The target is the transcription factor LuxR-like autoinducer-binding domain-containing protein from Marivivens niveibacter.

Target sequence: MKSTLTTAKSLCTSGFALGLHVVYTAPSIMLQTYRTDWTAKYVEKGMVVSDPTVHWAFQNRGAARWSEMDLPDPQNVMPQAAEYGLAYGCVTSIQPKDVQSMGFFARDDREFTDDEIETLLACTQKMHDLTDPSKPLSIDIRSDLKSLSVMLTTP

Starting binder: SLFERYRRLAEAAETEEDALLLFGFYRAFAAEHGGVLILPTPEEGDPDEPDDYSPEEKEIVRLAQDVVRRMEERRRQ

Predicted starting complex, target first:
């Protein structure tokens, strides 16, 4: 799992979020490395309700660049995110059985390539498989995730 | 505070749109808790193990579990 998260971090110059094993919008595990001033504004303004990346993740499976989602953005979430360095990104969503996992990946310099998007989708799938809460090994993996906090939150 | 706003919304959540609003809070809490937030479902057990959770994290987990439980009950009605 460390190699998977290191790969995602290396591609995401502006950070990423992963919602793993989501039930009624509550993830069993949430990873989130975006800058805290952006997340404070995001929550203060209730942007999640209109955020096209979130709607895409819940409505679709696979991956899309943020520029390719073709969904309304009534609160202008995407231009505001770009002001905080989240200028380009992709969203991933998978549901290998009945439980969904999703990713939100950001960079400040350019669009992700198709190969990079395939890599991020594979990272999402790998993290989903490694963190299955119905399996005994997921308890140890939860402890490992907490121990990786420093790597996730440092440049 | 961010936690007090979350608590009020989670206690009042009844619809899928209410639950969607809470998703934004889980992202923010993860960022504030070293980039990682773990929210076991009611079936996954009790978050009372002291080494893994702060008091605030334990309350977030309890409230999230209550929301999931209420959503499951409403879906069955």
């Amino acid at each position: 799992m460390k190699s998977t998260l290191t790969t995602a971090k290396s591609l995401c110059t502006s950070g990423f979020a992963l919602g793993l094993h989501v039930v009624y919008t509550a993830p069993s595990i949430m990873l989130q490395t975006y800058r805290t001033d952006w997340t404070a504004k995001y929550v203060e303004k209730g942007m999640v309700v209109s955020d096209p990346t979130v709607h895409w993740a819940f409505q679709n499976r696979g991956a899309a660049r943020w520029s390719e989602m073709d969904l309304p953005d009534p609160q202008n979430v995407m231009p505001q995110a770009a002001e905080y360095g989240l200028a380009y990104g992709c969203v991933t969503s998978i549901q290998p059985k009945d439980v969904q996992s999703m990713g939100f990946f950001a960079r400040d310099d350019r669009e992700f390539t198709d190969d990079e998007i395939e890599t991020l989708l594979a990272c999402t799938q790998k993290m989903h498989d490694l963190t299955d809460p119905s399996k005994p090994l997921s308890i140890d993996i939860r402890s490992d995730l907490k121990s990786l906090s420093v790597m996730l939150t440092t440049p | 505070s961010l936690f007090e706003r979350y608590r009020r919304l989670a206690e009042a959540a009844e619809t899928e749109e209410d639950a969607l609003l809470l998703f934004g809070f889980y992202r923010a809490f993860a960022a504030e808790h070293g980039g990682v937030l773990i929210l076991p479902t009611p079936e996954e057990g009790d978050p009372d193990e002291p080494d893994d959770y702060s008091p605030e994290e334990k309350e977030i987990v309890r409230l999230a579990q209550d929301v999931v439980r209420r959503m499951e009950e409403r879906r069955r009605q």

All structures and effects described here come from computation, and none was measured in an experiment.

## Variant 1: G34→K

With G34→K, predicted binding deteriorated relative to the starting design. The glycine, in the loop leading into the binder's strand, had made a backbone hydrogen bond to target S149. Lysine only grazed target S149 and T153, and the salt bridge from binder E57 to target K146 disappeared. Glycine allows backbone shapes that other residues resist, so this loop may have needed its flexibility.

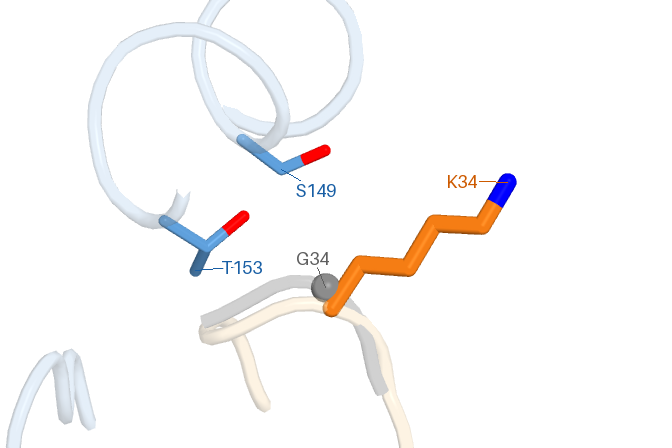
G34→K near target S149 and T153, with the old side chain in gray, the new one in orange and target residues in blue. These views use one predicted model apiece and draw its polar contacts as dashes; the description keeps to bonds found in a majority of the models.

## Variant 2: A19→L and L21→E

This variant paired A19→L with L21→E, and the predicted verdict was stabilizing for binding. Both sit in the binder's second helix. Leucine kept alanine's contact and backbone hydrogen bond with target T25 while also reaching target Y24, and glutamate lay against target V49 as the old leucine had. Binder A31 also gained contacts with target Q32 and T39. Extra nonpolar cover for the Y24 ring is a plausible benefit, though neither change was tested alone. Both were carried forward as the running best.

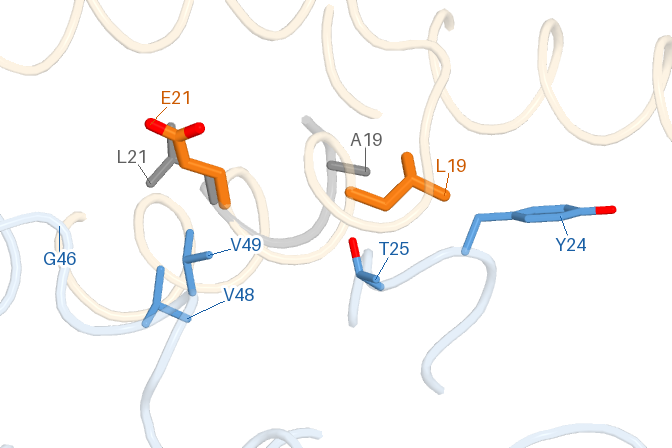
A19→L and L21→E with target Y24, T25, V48 and V49.

## Variant 3: I38→S and V68→A

Swapping in I38→S and V68→A gave a weaker predicted binder. I38, on the binder's strand, had rested against target R142, whereas serine only brushed it and target S28, I29 and K146. In the third helix, V68 and its replacement both made marginal contact with target Y24. Losing a bulky, strand-favoring residue at 38 seems the likelier cause, but the pair cannot be separated.

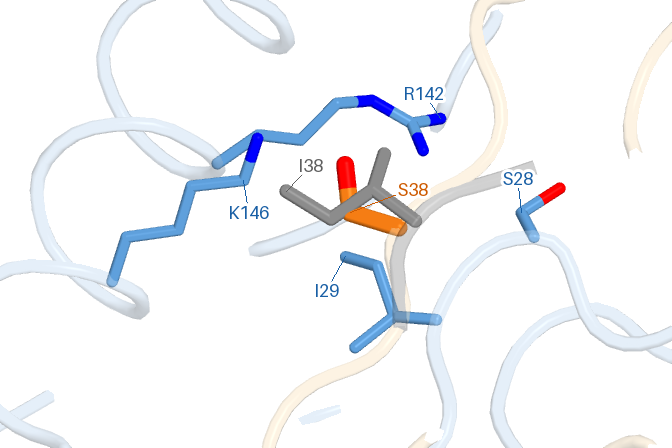
I38→S among target S28, I29, R142 and K146.

## Variant 4: E49→L

E49→L was neutral for predicted binding. Neither glutamate nor leucine made lasting contact with the target from this binder loop, so the added hydrophobic surface presumably had nothing to bury itself against. The running best stayed in place.

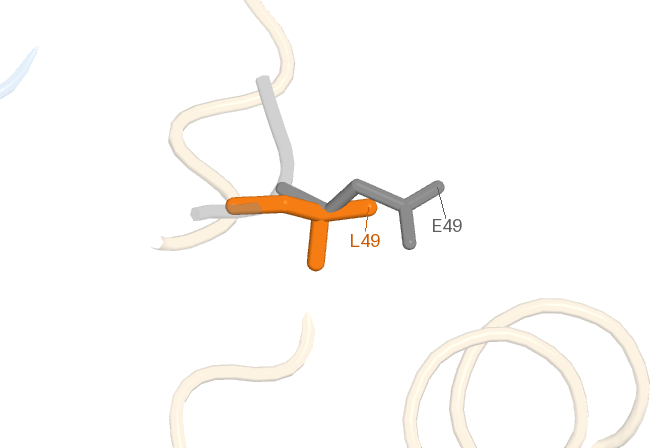
E49→L, with no target residue close enough to be drawn.

## Variant 5: I38→F and P50→T

After I38→F and P50→T, predicted affinity held. Where isoleucine had leaned on target R142, phenylalanine also reached target I29, L137, L145 and K146. Meanwhile, threonine gave up the loop proline's faint contact with target K146, and binder V36 lost target L145. Position 38 apparently had room for a ring, but the wider contact brought this pair no net gain, and it was not kept.

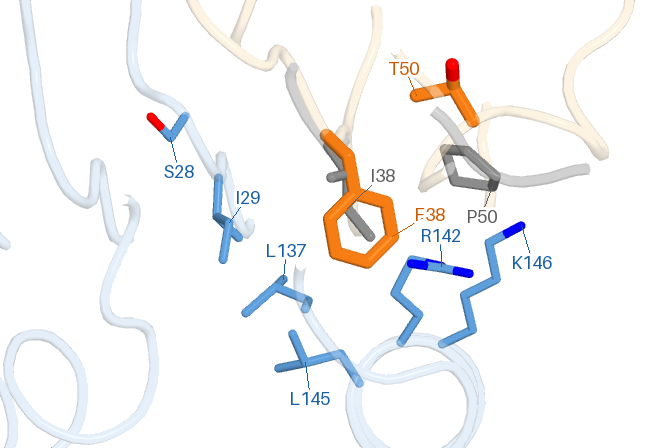
I38→F and P50→T with target I29, L137, R142, L145 and K146.

## Variant 6: A30→Y

With A30→Y, predicted binding deteriorated sharply relative to the running best. The alanine, in the binder's second helix, had sat directly against target M30. The tyrosine variant could not be placed on the target reliably, so its contacts are unknown. A large ring may simply not fit where a methyl group did.

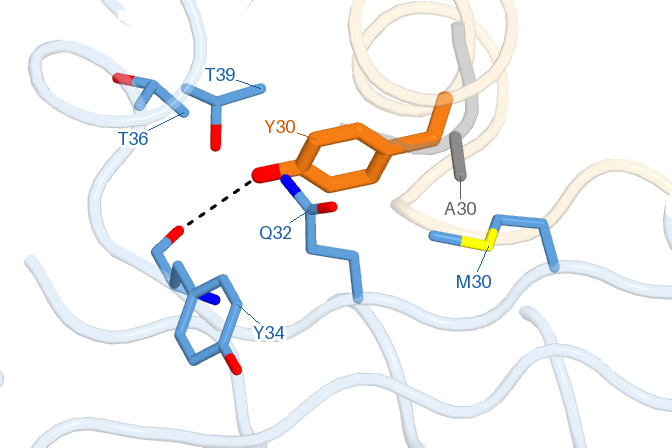
A30→Y in an uncertain pose near target M30, Q32, Y34 and T39.

## Variant 7: R27→Y and L37→K

The changes here were R27→Y and L37→K, and the predicted verdict was strongly destabilizing. R27, in the second helix, had lain against target M30, while tyrosine met target Q32, Y34, T39 and Y42 instead. Binder L37 had formed a backbone-to-backbone hydrogen bond with target M30, which lysine failed to keep. Disturbed pairing between the binder and target strands could explain the drop, as could the lost side-chain contact with M30.

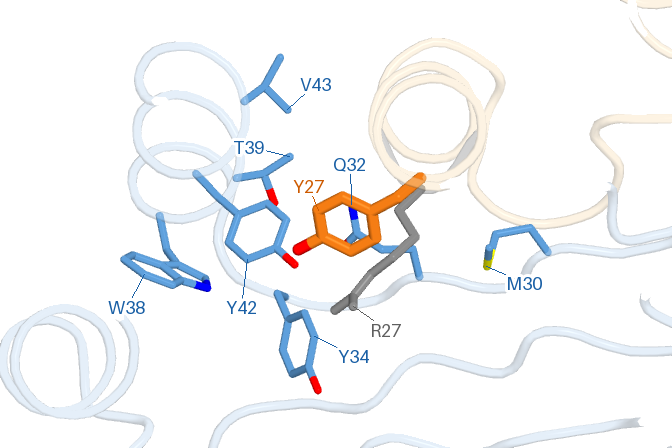
R27→Y with target M30, Q32, Y34, T39 and Y42.

## Variant 8: F23→Q and Y26→W

Putting in F23→Q and Y26→W left a much weaker predicted binder. From the second helix, F23 had nestled among target T25, M30, V54, F58, M102 and F104, a largely hydrophobic pocket. Glutamine hydrogen-bonded to the target's T25 backbone and touched M30 and V48, but left the rest of the pocket. Tryptophan kept Y26's contacts with target A26 and P27 and lost T25. Trading a buried ring for a polar amide was probably costly, though tryptophan may share the blame.

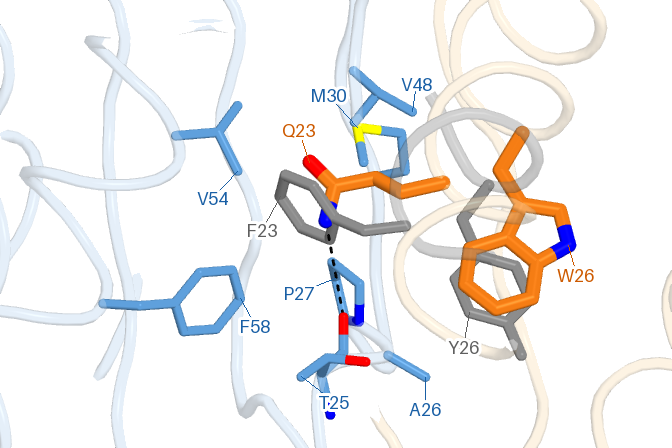
F23→Q and Y26→W with target T25, A26, P27, M30, V48, V54 and F58.

## Variant 9: E44→Y

E44→Y was predicted to be neutral for binding. The glutamate, in a binder loop, had only skimmed target P133, and tyrosine settled against it, as aromatic rings often do with proline. Binder G34 lost its hydrogen bond to target S149, perhaps offsetting that gain. The change was not kept.

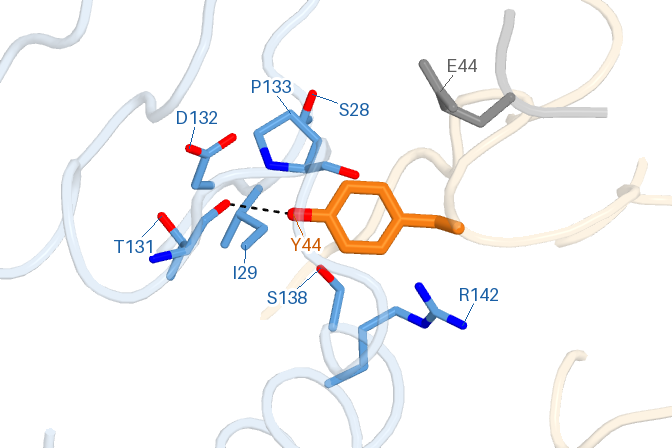
E44→Y near target S28, P133 and R142, with the old binder laid onto the new pose.

## Variant 10: L39→M

Following L39→M, computed affinity held steady. Just past the binder's strand, both residues touched target P27 and made a backbone-to-backbone hydrogen bond with target S28. Methionine is similar to leucine in size and greasiness, which probably made it an even trade. Leucine stayed.

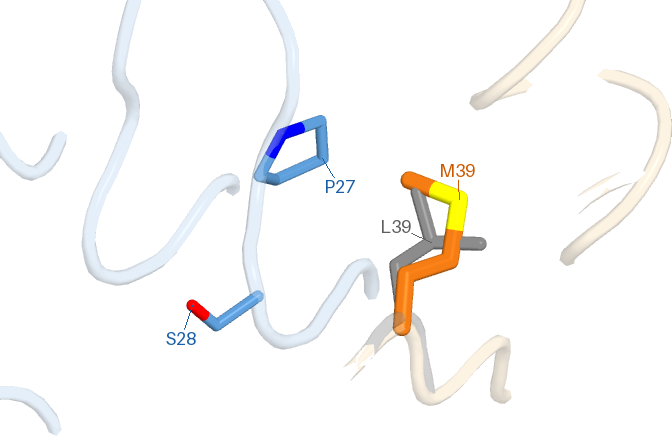
L39→M beside target P27 and S28.

## Variant 11: Y26→A

With Y26→A, predicted binding fell far below that of the running best. The tyrosine had stretched across target T25, A26 and P27, whereas alanine reached only target P27 and M30. Binder L19 and E72 also lost interactions with target Y24, and binder L39 lost target P27. This change came alone, so it shows that Y26 mattered, probably both by covering this stretch of the target and by supporting its neighbors.

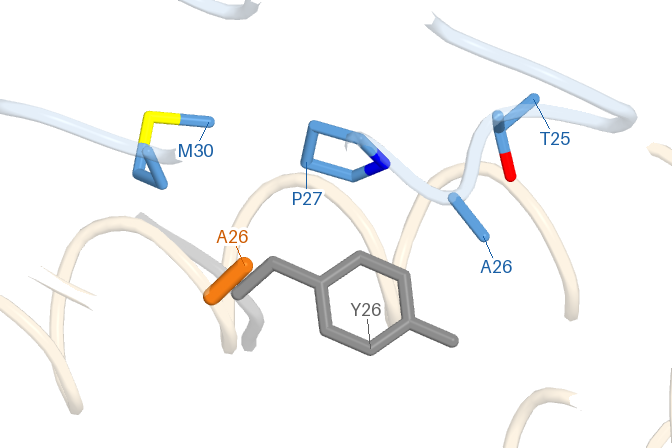
Y26→A with target T25, A26, P27 and M30.

## Variant 12: L2→G

For L2→G, the predicted verdict was neutral. The leucine, at the start of the binder's first helix, had only a glancing contact with target V43, and glycine had no lasting one. So peripheral a side chain seems to have contributed little. The running best was unchanged.

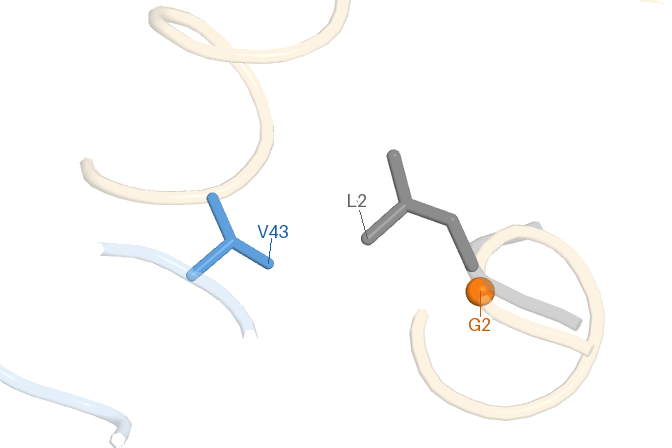
L2→G near target V43.

## Variant 13: E72→K

With E72→K swapped in, the design was predicted to bind much like the running best. The glutamate, in the third helix, had hydrogen-bonded to target Y24, and lysine lay against that residue instead. Either the hydrogen bond was worth little or the new contact made up for it. The charge reversal was not carried forward.

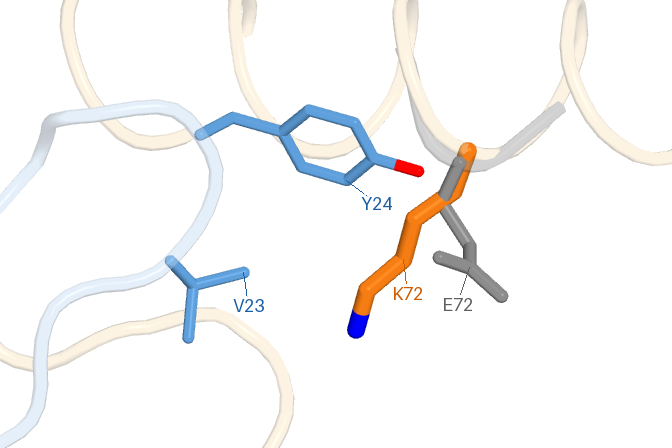
E72→K beside target V23 and Y24.

## Variant 14: P50→Y

P50→Y was favorable for predicted binding. The loop proline had scarcely reached target K146, but tyrosine lay against target R142, and binder E72 gained packing with target Y24. An aromatic ring can stack on arginine's flat, positively charged end, which may explain the gain. Threonine, tried here alongside I38→F, had made no such contact. Y50 joined L19 and E21 in the new running best.

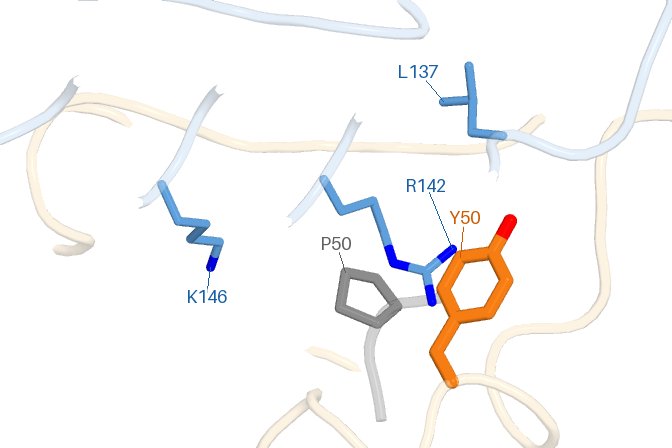
P50→Y with target L137, R142 and K146.

## Variant 15: Y26→F and M71→F

As a result of Y26→F and M71→F, predicted affinity decreased, and neither was kept. Phenylalanine at 26 held on to target A26 and P27 but lost T25. In the third helix, F71 touched target Y24 just as methionine had. Every replacement for Y26 lost the T25 contact, which suggests that tyrosine's shape and hydroxyl suit this spot, although a cost from F71 cannot be excluded.

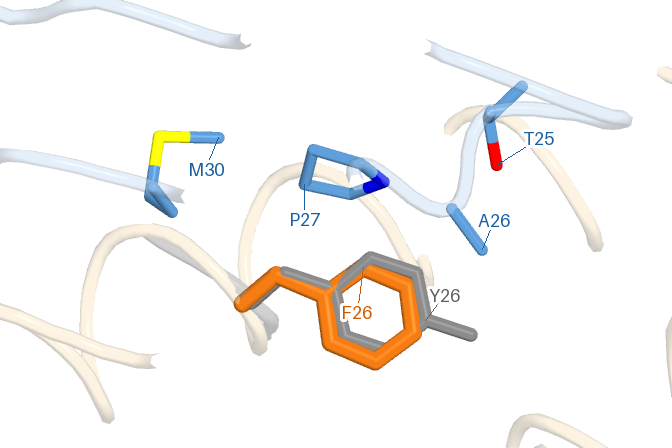
Y26→F with target T25, A26, P27 and M30.

## Variant 16: L39→Y

With L39→Y, predicted binding was about unchanged from the running best. Tyrosine preserved the backbone hydrogen bond to target S28 and the contact with target P27, while trading packing against S28 for target M30. As with methionine, the main-chain interaction survived, which may explain the tolerance. Leucine was retained.

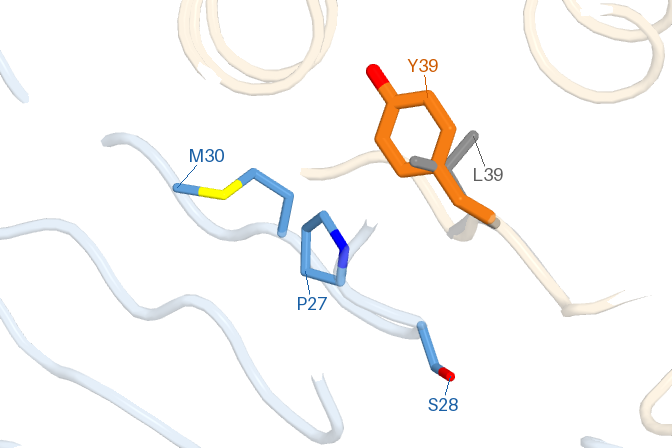
L39→Y with target P27, S28 and M30.

## Variant 17: L19→A and L39→F

This variant combined L19→A with L39→F, and the predicted verdict was strongly destabilizing. Alanine kept its interactions with target T25 but no longer reached target Y24, and binder F23 and Y26 both lost T25. Phenylalanine at 39 kept the backbone bond to target S28, yet shifted its packing from target P27 and S28 to M30. Since position 39 had accepted methionine and tyrosine, losing L19 is the likelier cause. However, phenylalanine alone among those replacements let go of P27, so it may also have hurt.

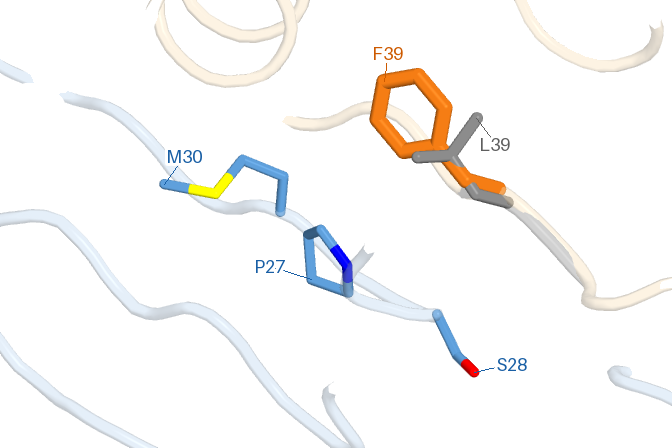
L39→F with target P27, S28 and M30.

## The final design

The best design overall was variant 14, carrying A19→L, L21→E and P50→Y. It was predicted to bind far better than the starting design, with a confidently modelled interface.

Final binder: SLFERYRRLAEAAETEEDLLELFGFYRAFAAEHGGVLILPTPEEGDPDEYDDYSPEEKEIVRLAQDVVRRMEERRRQ

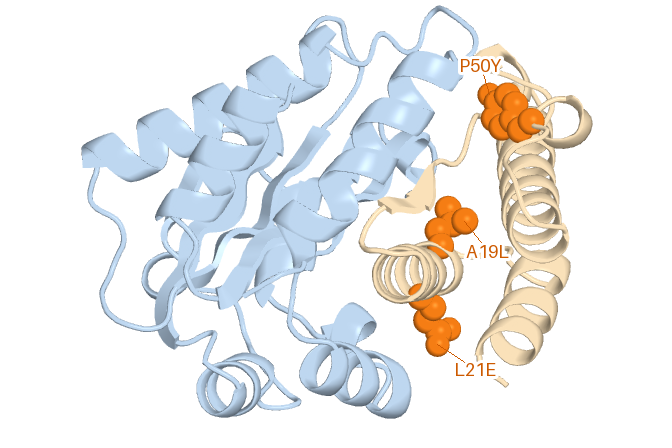
The final complex, with the target in pale blue, the binder in pale orange and the side chains that differ from the start as orange spheres.

## What this target wants from a binder

The predictions favor a second helix that fits closely against the target from Y24 to M30. The best-supported choices are tyrosine at binder position 26, spanning target T25 to P27, and a small residue at 30, facing target M30. Paired changes also point to a hydrophobic ring at 23, in the pocket formed by target V54, F58, M102 and F104, and to leucine at 19, against target Y24. Glutamate at 21 came with that leucine, and its own worth is unknown.

They also favor preserving the backbone hydrogen bonds from binder G35, L37 and L39 to target Q32, M30 and S28, with glycine at 34 and probably a bulky nonpolar residue at 38. Target R142 appears to welcome tyrosine at binder position 50, and in the final model it also met binder Y53 and formed a salt bridge with binder D52.

Binder positions 2, 44, 49 and 72 tolerated the changes tried without a predicted gain, as did 39 for methionine or tyrosine. The things to avoid are shrinking Y26, crowding position 30, putting lysine at 34 and, on the less direct evidence of paired changes, making 23 or 38 polar or replacing R27 and L37 together.